# A minibinder against Piscirickettsia salmonis methylisocitrate lyase

The binder covers a largely nonpolar surface of *Piscirickettsia salmonis* methylisocitrate lyase, made up of a helix face, exposed strands and adjoining loops. Every structure here is a prediction, and every binding outcome is computed rather than measured.

Target sequence: MKFENILSEGCAAPLAILGVVNAYSAMLARDAGAKALYISGSGVAAASYGLPDLGITSLENVLEDVRRISSAVELPLLVDIDTGWGSVFHIQRTVKEMIKAGAAAIHIEDQIEQKRCGHRANKQLVTTEQMIQRLDAVHAANTHNQLFNVSSI

Starting binder, 93 residues: SVEELREAIELHVDFLNRLAEALAEDPESLGEAIASIDDSNPIVRERKRRLRLEPARASDGRDLALLIAPGPDGSEVIVPILDPSSDAYRALQ

Folding the sequences together gives this model.
């Protein structure tokens, strides 16, 4: 089932997209009746790597989980790609790799990338122009509209 | 056990679907919709405390609200709310 069909079914009554952390929990969620699954950045960091959700996981960290889960279940996967792990070319690679890994949709944020200067995390947003650049990169790499994109605004 | 984990997942899905239904039915009061969920279970109470809503946009042009909740294992759960004119979406404002 394509991800946009799941969203269309949700117009009359919202439908939960259950977060999963591994192949086993994905199989249980499928058996419990989930129609779509979510792979969150916080879930990858905490459950797969024992890391805090501070933007220190990478594309490859998330791809490993996506591949395991997509191999175990055939439900549509919504994947949290944080800010896209870099600039335009990194975002384009991220989109292409997520398509190959079996993602049906992605969620990209409008936060700045994590600072390295030791400031405590206050949420900071990119400019509208910077967010448009991210979305243009997603669109350019999403040939044939193979992914559905959800973007923070 | 596997049965215990399965039951925990089913209860979690039911909790989030009930929350989404409450928001769709009476979205003008996000706090009231959340409060309507029985939280005698301390796990449910903690999940209610950590709820957040984020505005988003889908690539097909639809505006969304994303209701985000902690899952049973540290993951997050997303409930997309697709009607930007709905009272649930207005509650983000």
């Amino acid at each position: 089932m394509k991800f946009e069909n799941i969203l269309s079914e949700g117009c009359a009554a919202p439908l939960a997209i259950l977060g999963v952390v591994n192949a086993y929990s994905a199989m249980l969620a499928r058996d419990a009746g989930a129609k779509a699954l979510y792979i969150s950045g916080s879930g990858v960091a905490a459950a797969s790597y024992g890391l805090p959700d501070l933007g220190i996981t990478s594309l490859e960290n998330v791809l490993e989980d996506v591949r395991r889960i997509s191999s175990a279940v055939e439900l549509p996967l919504l994947v949290d790609i944080d800010t896209g792990w870099g600039s335009v070319f990194h975002i384009q690679r991220t989109v292409k790799e997520m398509i190959k890994a079996g993602a049906a949709a992605i969620h990209i944020e409008d936060q700045i990338e994590q600072k390295r200067c030791g400031h405590r995390a206050n949420k900071q947003l990119v400019t509208t122009e910077q967010m448009i650049q991210r979305l243009d990169a997603v669109h350019a790499a999403n040939t044939h509209n193979q992914l559905f994109n959800v973007s923070s605004i | 056990s596997v049965e215990e984990l399965r039951e925990a997942i089913e209860l979690h899905v039911d909790f989030l679907n009930r929350l989404a239904e409450a928001l769709a039915e009476d979205p003008e009061s996000l706090g009231e919709a959340i409060a309507s969920i029985d939280d005698s279970n301390p796990i449910v109470r903690e999940r209610k405390r950590r709820l957040r809503l984020e505005p988003a946009r889908a690539s097909d042009g639809r505006d969304l609200a994303l209701l985000i909740a902690p899952g049973p294992d540290g993951s997050e759960v997303i409930v997309p709310i697709l009607d930007p004119s709905s009272d649930a979406y207005r509650a983000l404002q």

Each round makes substitutions in the parent sequence, the best binder so far, and is compared with it.

## 1. D73F

Binder D73 sits in a loop against target V21. Phenylalanine here is computed to be favorable, and joins the parent sequence. The ring reaches target V20, S25 and L28, while binder S75 gains a hydrogen bond to target S40. This greasy patch probably suits an aromatic ring better than a charge.

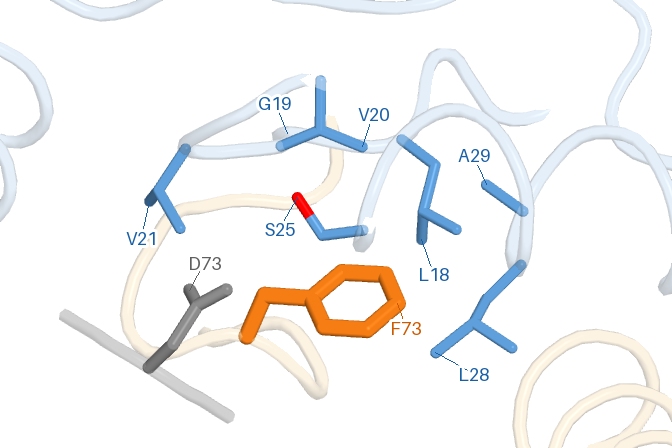
D73F near target V20, V21, S25 and L28, with the old side chain gray, the new one orange and target residues blue. Dashes in these pictures mark polar contacts in a single prediction; some don't hold up in repeat predictions, and the text doesn't count them.

## 2. A20Y

Binder A20, in the first helix, rests on target P14. The tyrosine variant scores level with the parent sequence and is not kept. Its ring meets the same proline, so the added bulk finds no new partner.

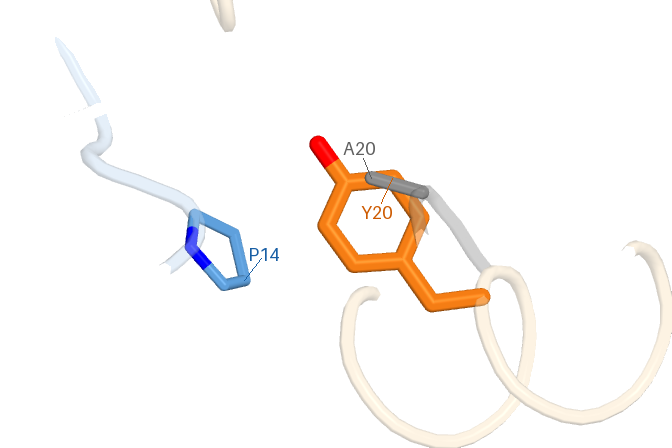
A20Y beside target P14.

## 3. A58F and L82I

In the first strand, binder A58 contacts target F148; in the third, L82 grazes target L7 and C11. The score hardly moves, and the parent sequence stays. F58 adds target L7 and V150, but I82 loses touch and the binder shifts, breaking the backbone bond from E76 to target G19. Gains and losses may cancel.

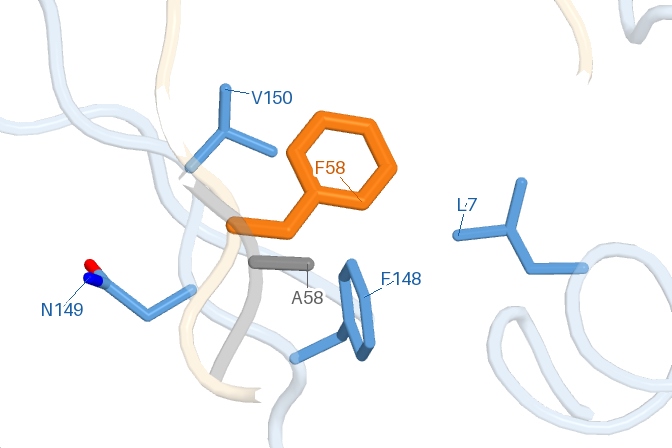
A58F among target L7, F148 and V150.

## 4. L16A and S36E

Neither binder L16, in the first helix, nor S36, in the second, holds a lasting target contact in this parent sequence. The pair is superior by the score, and both carry forward. Binder A16 now meets target L18, and V2 and L5 contact target Y24, although F73 leaves target V20 and S25. A smaller side chain may let the helix settle closer. E36 stays off the target, but could still contribute.

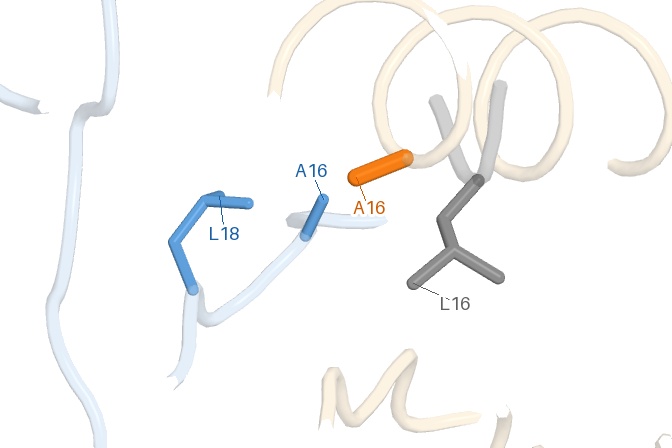
L16A near target A16 and L18, with the old binder laid onto the new pose.

## 5. A20W

Binder A20 now only brushes target P14. Tryptophan scores far below the parent sequence and is dropped. It covers target A13, P14 and L15 and hydrogen-bonds to the P14 backbone, but binder L5 loses target L28 and H12 loses target L18. Tyrosine was tolerated in an earlier parent; the larger ring may displace the helix.

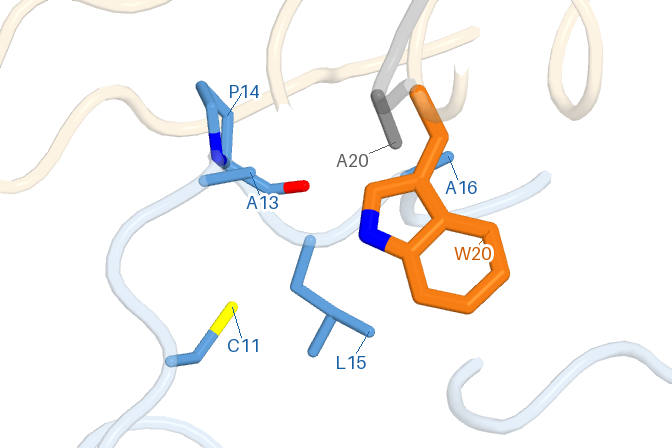
W20 of the A20W variant beside target A13, P14 and L15.

## 6. I9L and R57Y

Binder I9, in the first helix, lies against target L28 and A29, while strand residue R57 hydrogen-bonds with target S151. Together the substitutions are computed to be unfavorable, and are discarded. L9 trades target A29 for S25, binder V13 also loses A29, and Y57 keeps the backbone pairing but drops a second bond to S151. Either substitution could be responsible.

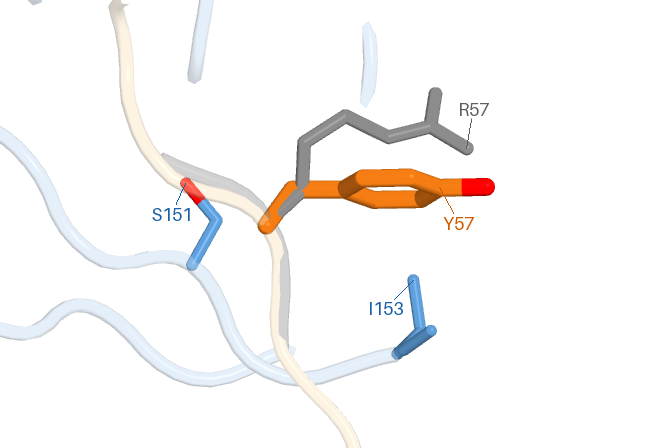
R57Y near target S151 and I153.

## 7. R57L

Binder R57, with its two bonds to target S151, changes alone. Leucine makes no real difference to the score and is not adopted. Both bonds survive, suggesting that this position works mainly through its backbone and needs no positive charge.

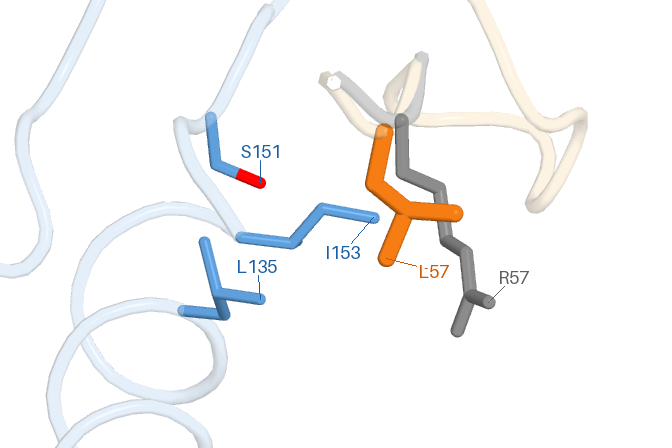
R57L near target L135, S151 and I153.

## 8. R57K and S59Q

Binder R57 pairs with target S151, and loop residue S59 touches and hydrogen-bonds to target N149. The variant ties with the parent sequence, which is retained. K57 keeps the pairing, loses the second bond and touches target I153. Q59 adds contact with target F148 and a hydrogen bond to N142, whose exposure to water may limit its worth.

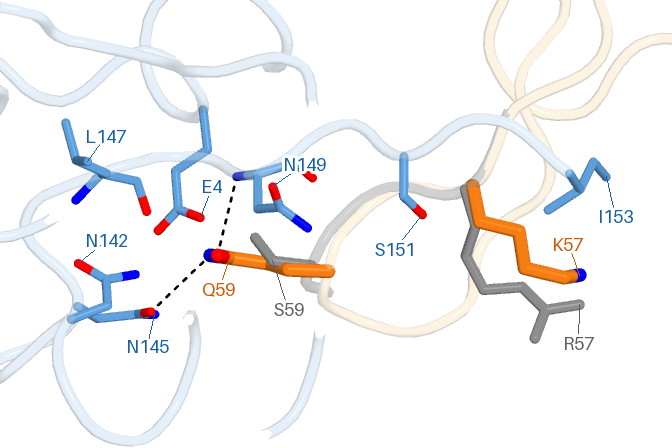
R57K and S59Q near target N142, N149, S151 and I153.

## 9. S59Y

Binder S59 makes two hydrogen bonds to the backbone of target N149. With tyrosine the score is essentially unchanged, so the parent sequence stands. Y59 touches and hydrogen-bonds to target H139 but keeps only the backbone-to-backbone bond with N149, plausibly an even trade.

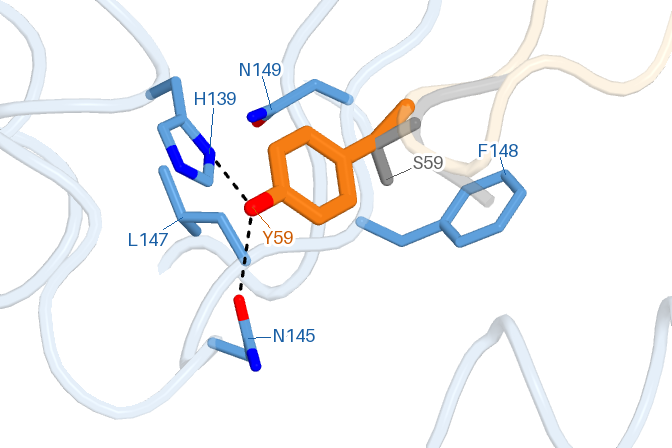
S59Y near target H139 and N149.

## 10. P55Q and R62L

Binder P55, in the first strand, contacts target I153; R62, in the second, has no persistent partner on the target. This pair is greatly inferior by the score and is rejected. The prediction cannot place the binder reliably, so there are no contacts to explain it. Losing a rigid proline or a charge might disturb the binder's sheet.

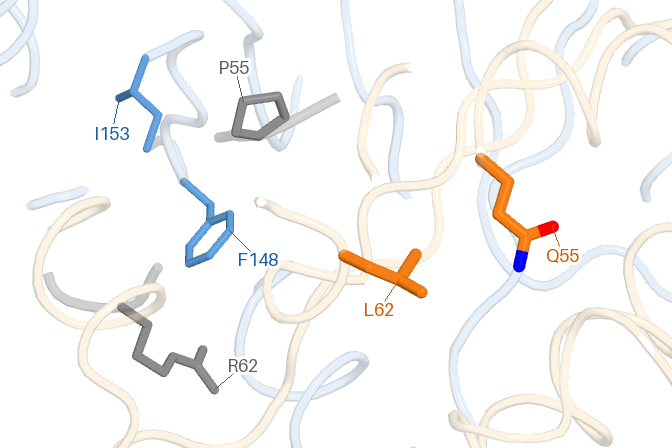
P55Q and R62L near target F148 and I153, with the variant laid onto the earlier design's pose.

## 11. A20F and S75Q

Binder A20 skims target P14, and S75, in the third strand, sits on target G19 and hydrogen-bonds to its backbone. The variant falls far below the parent sequence in score and is set aside. F20 contacts P14, but Q75 loses the bond and almost all contact. Binder H12 also loses its bond to G19, and V13 leaves target L18 and A29. Glutamine may be too long here, though the ring could share the blame.

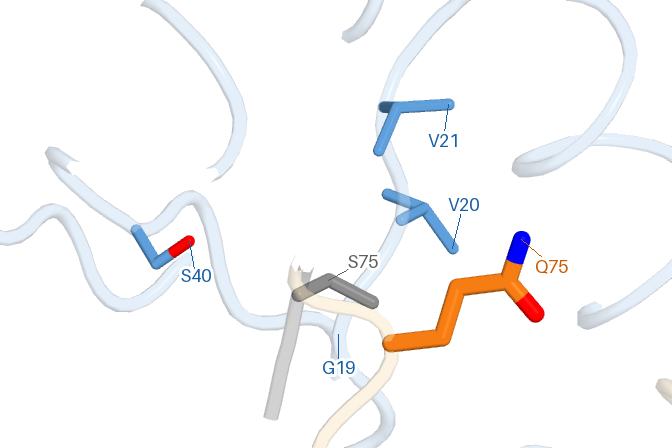
S75Q near target G19, V20, V21 and S40.

## 12. N17Q

Binder N17, in the first helix, makes no consistent target contact. Glutamine scores above it and enters the parent sequence. The longer side chain just reaches target A32 and G33, and binder L82 gains target L7. These modest contacts explain little; glutamine's greater preference for helices may help.

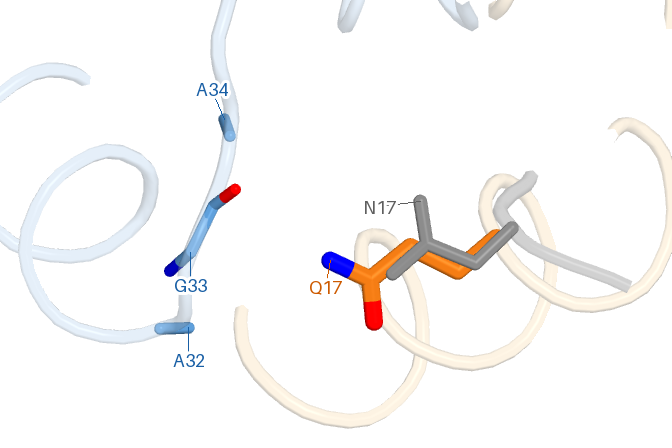
N17Q near target A32, G33 and A34.

## 13. P80L

Binder P80, in the third strand, nestles against target L7 and I17. Leucine is computed to be strongly unfavorable and is not kept. It loses both partners and only grazes target L15, while the first helix gives up contacts with target A13, L18 and A29. Proline's compact ring probably both fits this spot and shapes the strand.

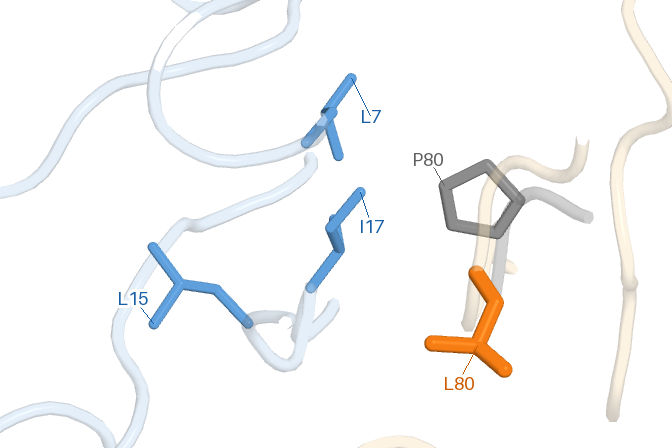
P80L among target L7, L15 and I17.

## 14. A16L and I78M

Binder A16 contacts target L18. I78, in the third strand, pairs with the backbone of target I17 and touches I17 and Y38. By the score the variant is far inferior, and the parent sequence remains. M78 preserves those contacts, but L16 loses L18, and the first helix sheds contacts with target Y24 and A29. This echoes round 4 in suggesting a small residue at 16, though methionine's effect is not separated.

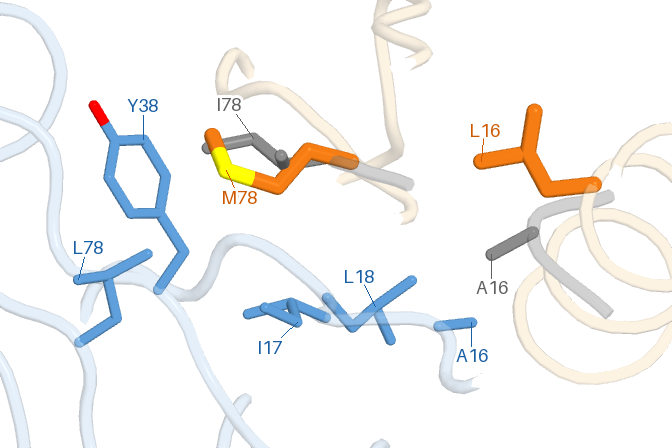
A16L and I78M around target I17, L18 and Y38.

## 15. S59Q and A88V

Binder S59 bonds to target N149, while A88, in the fourth helix, has no regular target contact. The combination scores above the parent sequence, and both substitutions carry forward. Q59 keeps the N149 bonds and adds target F148, binder R57 gains target I153, and V88 remains off the interface. S59Q brought no gain alongside R57K, so it cannot take sole credit.

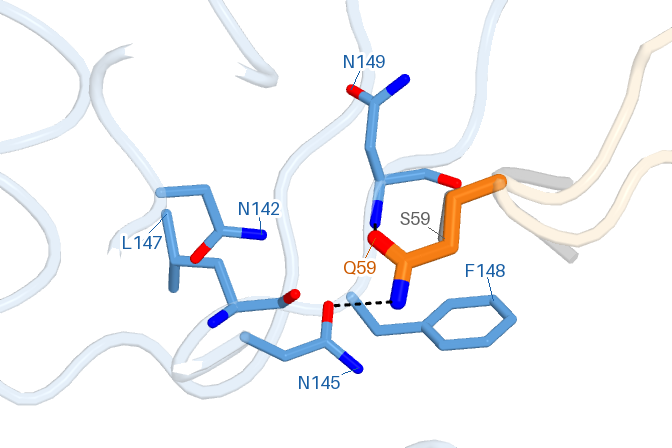
S59Q near target F148 and N149.

## 16. A56L and I78N

Binder A56, in the first strand, lightly touches target V150 through I153; I78 pairs with target I17 and contacts Y38. The result is computed to be highly unfavorable, and neither is adopted. L56 reaches target H107 and V150, but N78 loses the pairing and Y38, and binder L64 leaves V150. A polar residue likely suits the site at 78 poorly, and L56 may crowd its neighbors.

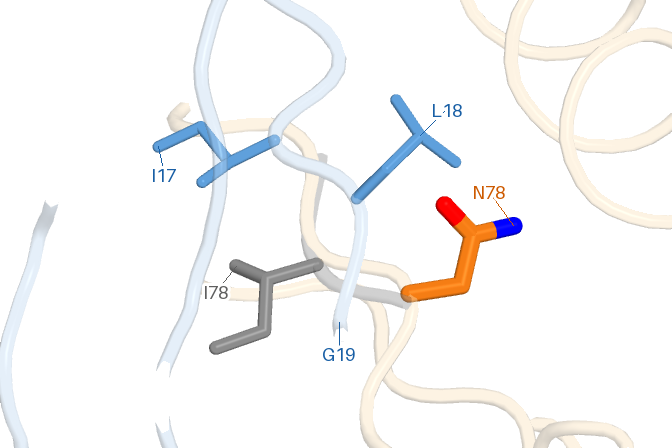
I78N near target I17, L18 and G19, with the old binder laid onto the new pose.

## 17. I9V and E76F

Binder I9 spans target S25, L28 and A29. E76, in the third strand, pairs with target G19 and touches Y38. The variant scores below the parent sequence and is discarded. The shorter V9 loses S25, while F76 keeps Y38 but loses the pairing. Binder G74 also loses its bonds to target S42 and G43, so the ring may disturb this stretch of backbone, although neither substitution is tested alone.

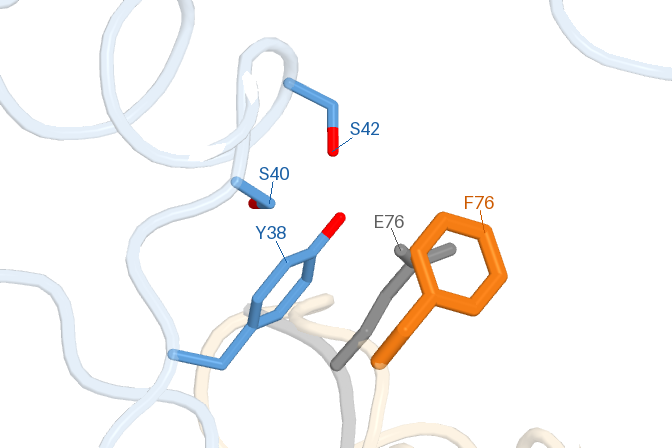
E76F near target Y38, S40 and S42.

## 18. R6L and Q17N

In the first helix, binder R6 lies along target L28, and Q17 brushes target A32 and G33. This pair is inferior by the score, leaving the parent sequence in place. L6 keeps only faint contact with L28, N17 grazes target A16 instead, and the helix loses contacts with target Y24, S25 and A29. Undoing round 12 probably contributes, and leucine may lack arginine's reach.

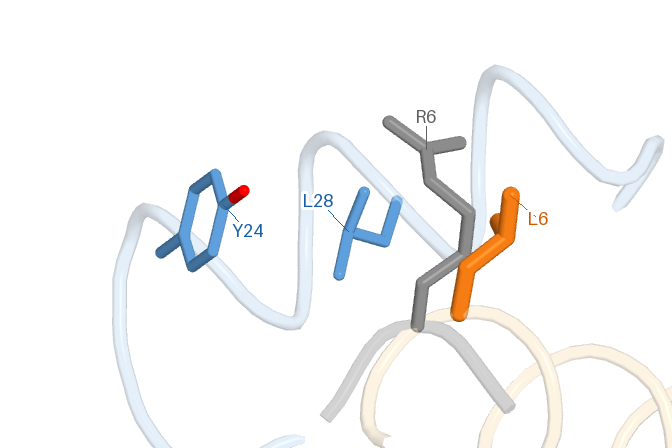
R6L near target Y24 and L28.

## What the predictions favor

The best design comes from round 15 and carries L16A, N17Q, S36E, S59Q, D73F and A88V. It scores far above the start, with a confidently predicted interface.

Final binder: SVEELREAIELHVDFAQRLAEALAEDPESLGEAIAEIDDSNPIVRERKRRLRLEPARAQDGRDLALLIAPGPFGSEVIVPILDPSSDVYRALQ

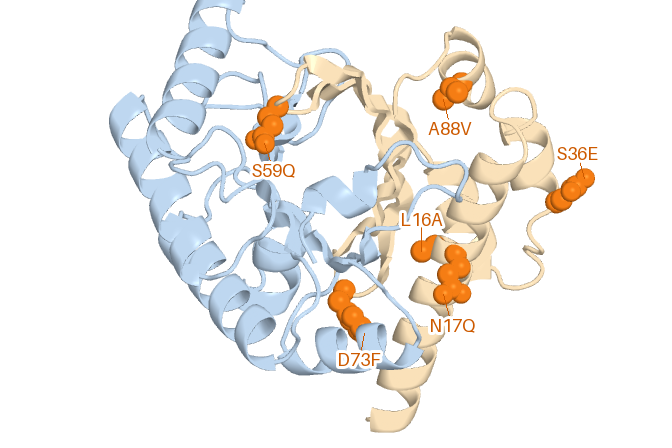
The final complex, with the target pale blue, the binder pale orange and side chains that differ from the start as orange spheres.

The predictions favor backbone pairing at two places: binder E76 and I78 with target G19 and I17, and binder R57 and Q59 with target S151 and N149. Around the first, they favor a small polar residue at binder 75, a nonpolar one at 78 against target Y38, proline at 80 against target L7 and I17, and phenylalanine at 73 beside target V21. Binder 57 and 59 tolerate varied side chains.

The first helix is modelled to do best with nonpolar L5, I9 and V13 across target Y24, L28 and A29, a small residue at 16 against target L18, and glutamine at 17. Aromatic rings at binder 20 bring no predicted gain and sometimes accompany large losses. Above all, the predictions argue against replacing P80, or adding local contacts at the cost of the helix's fit or the strand pairing.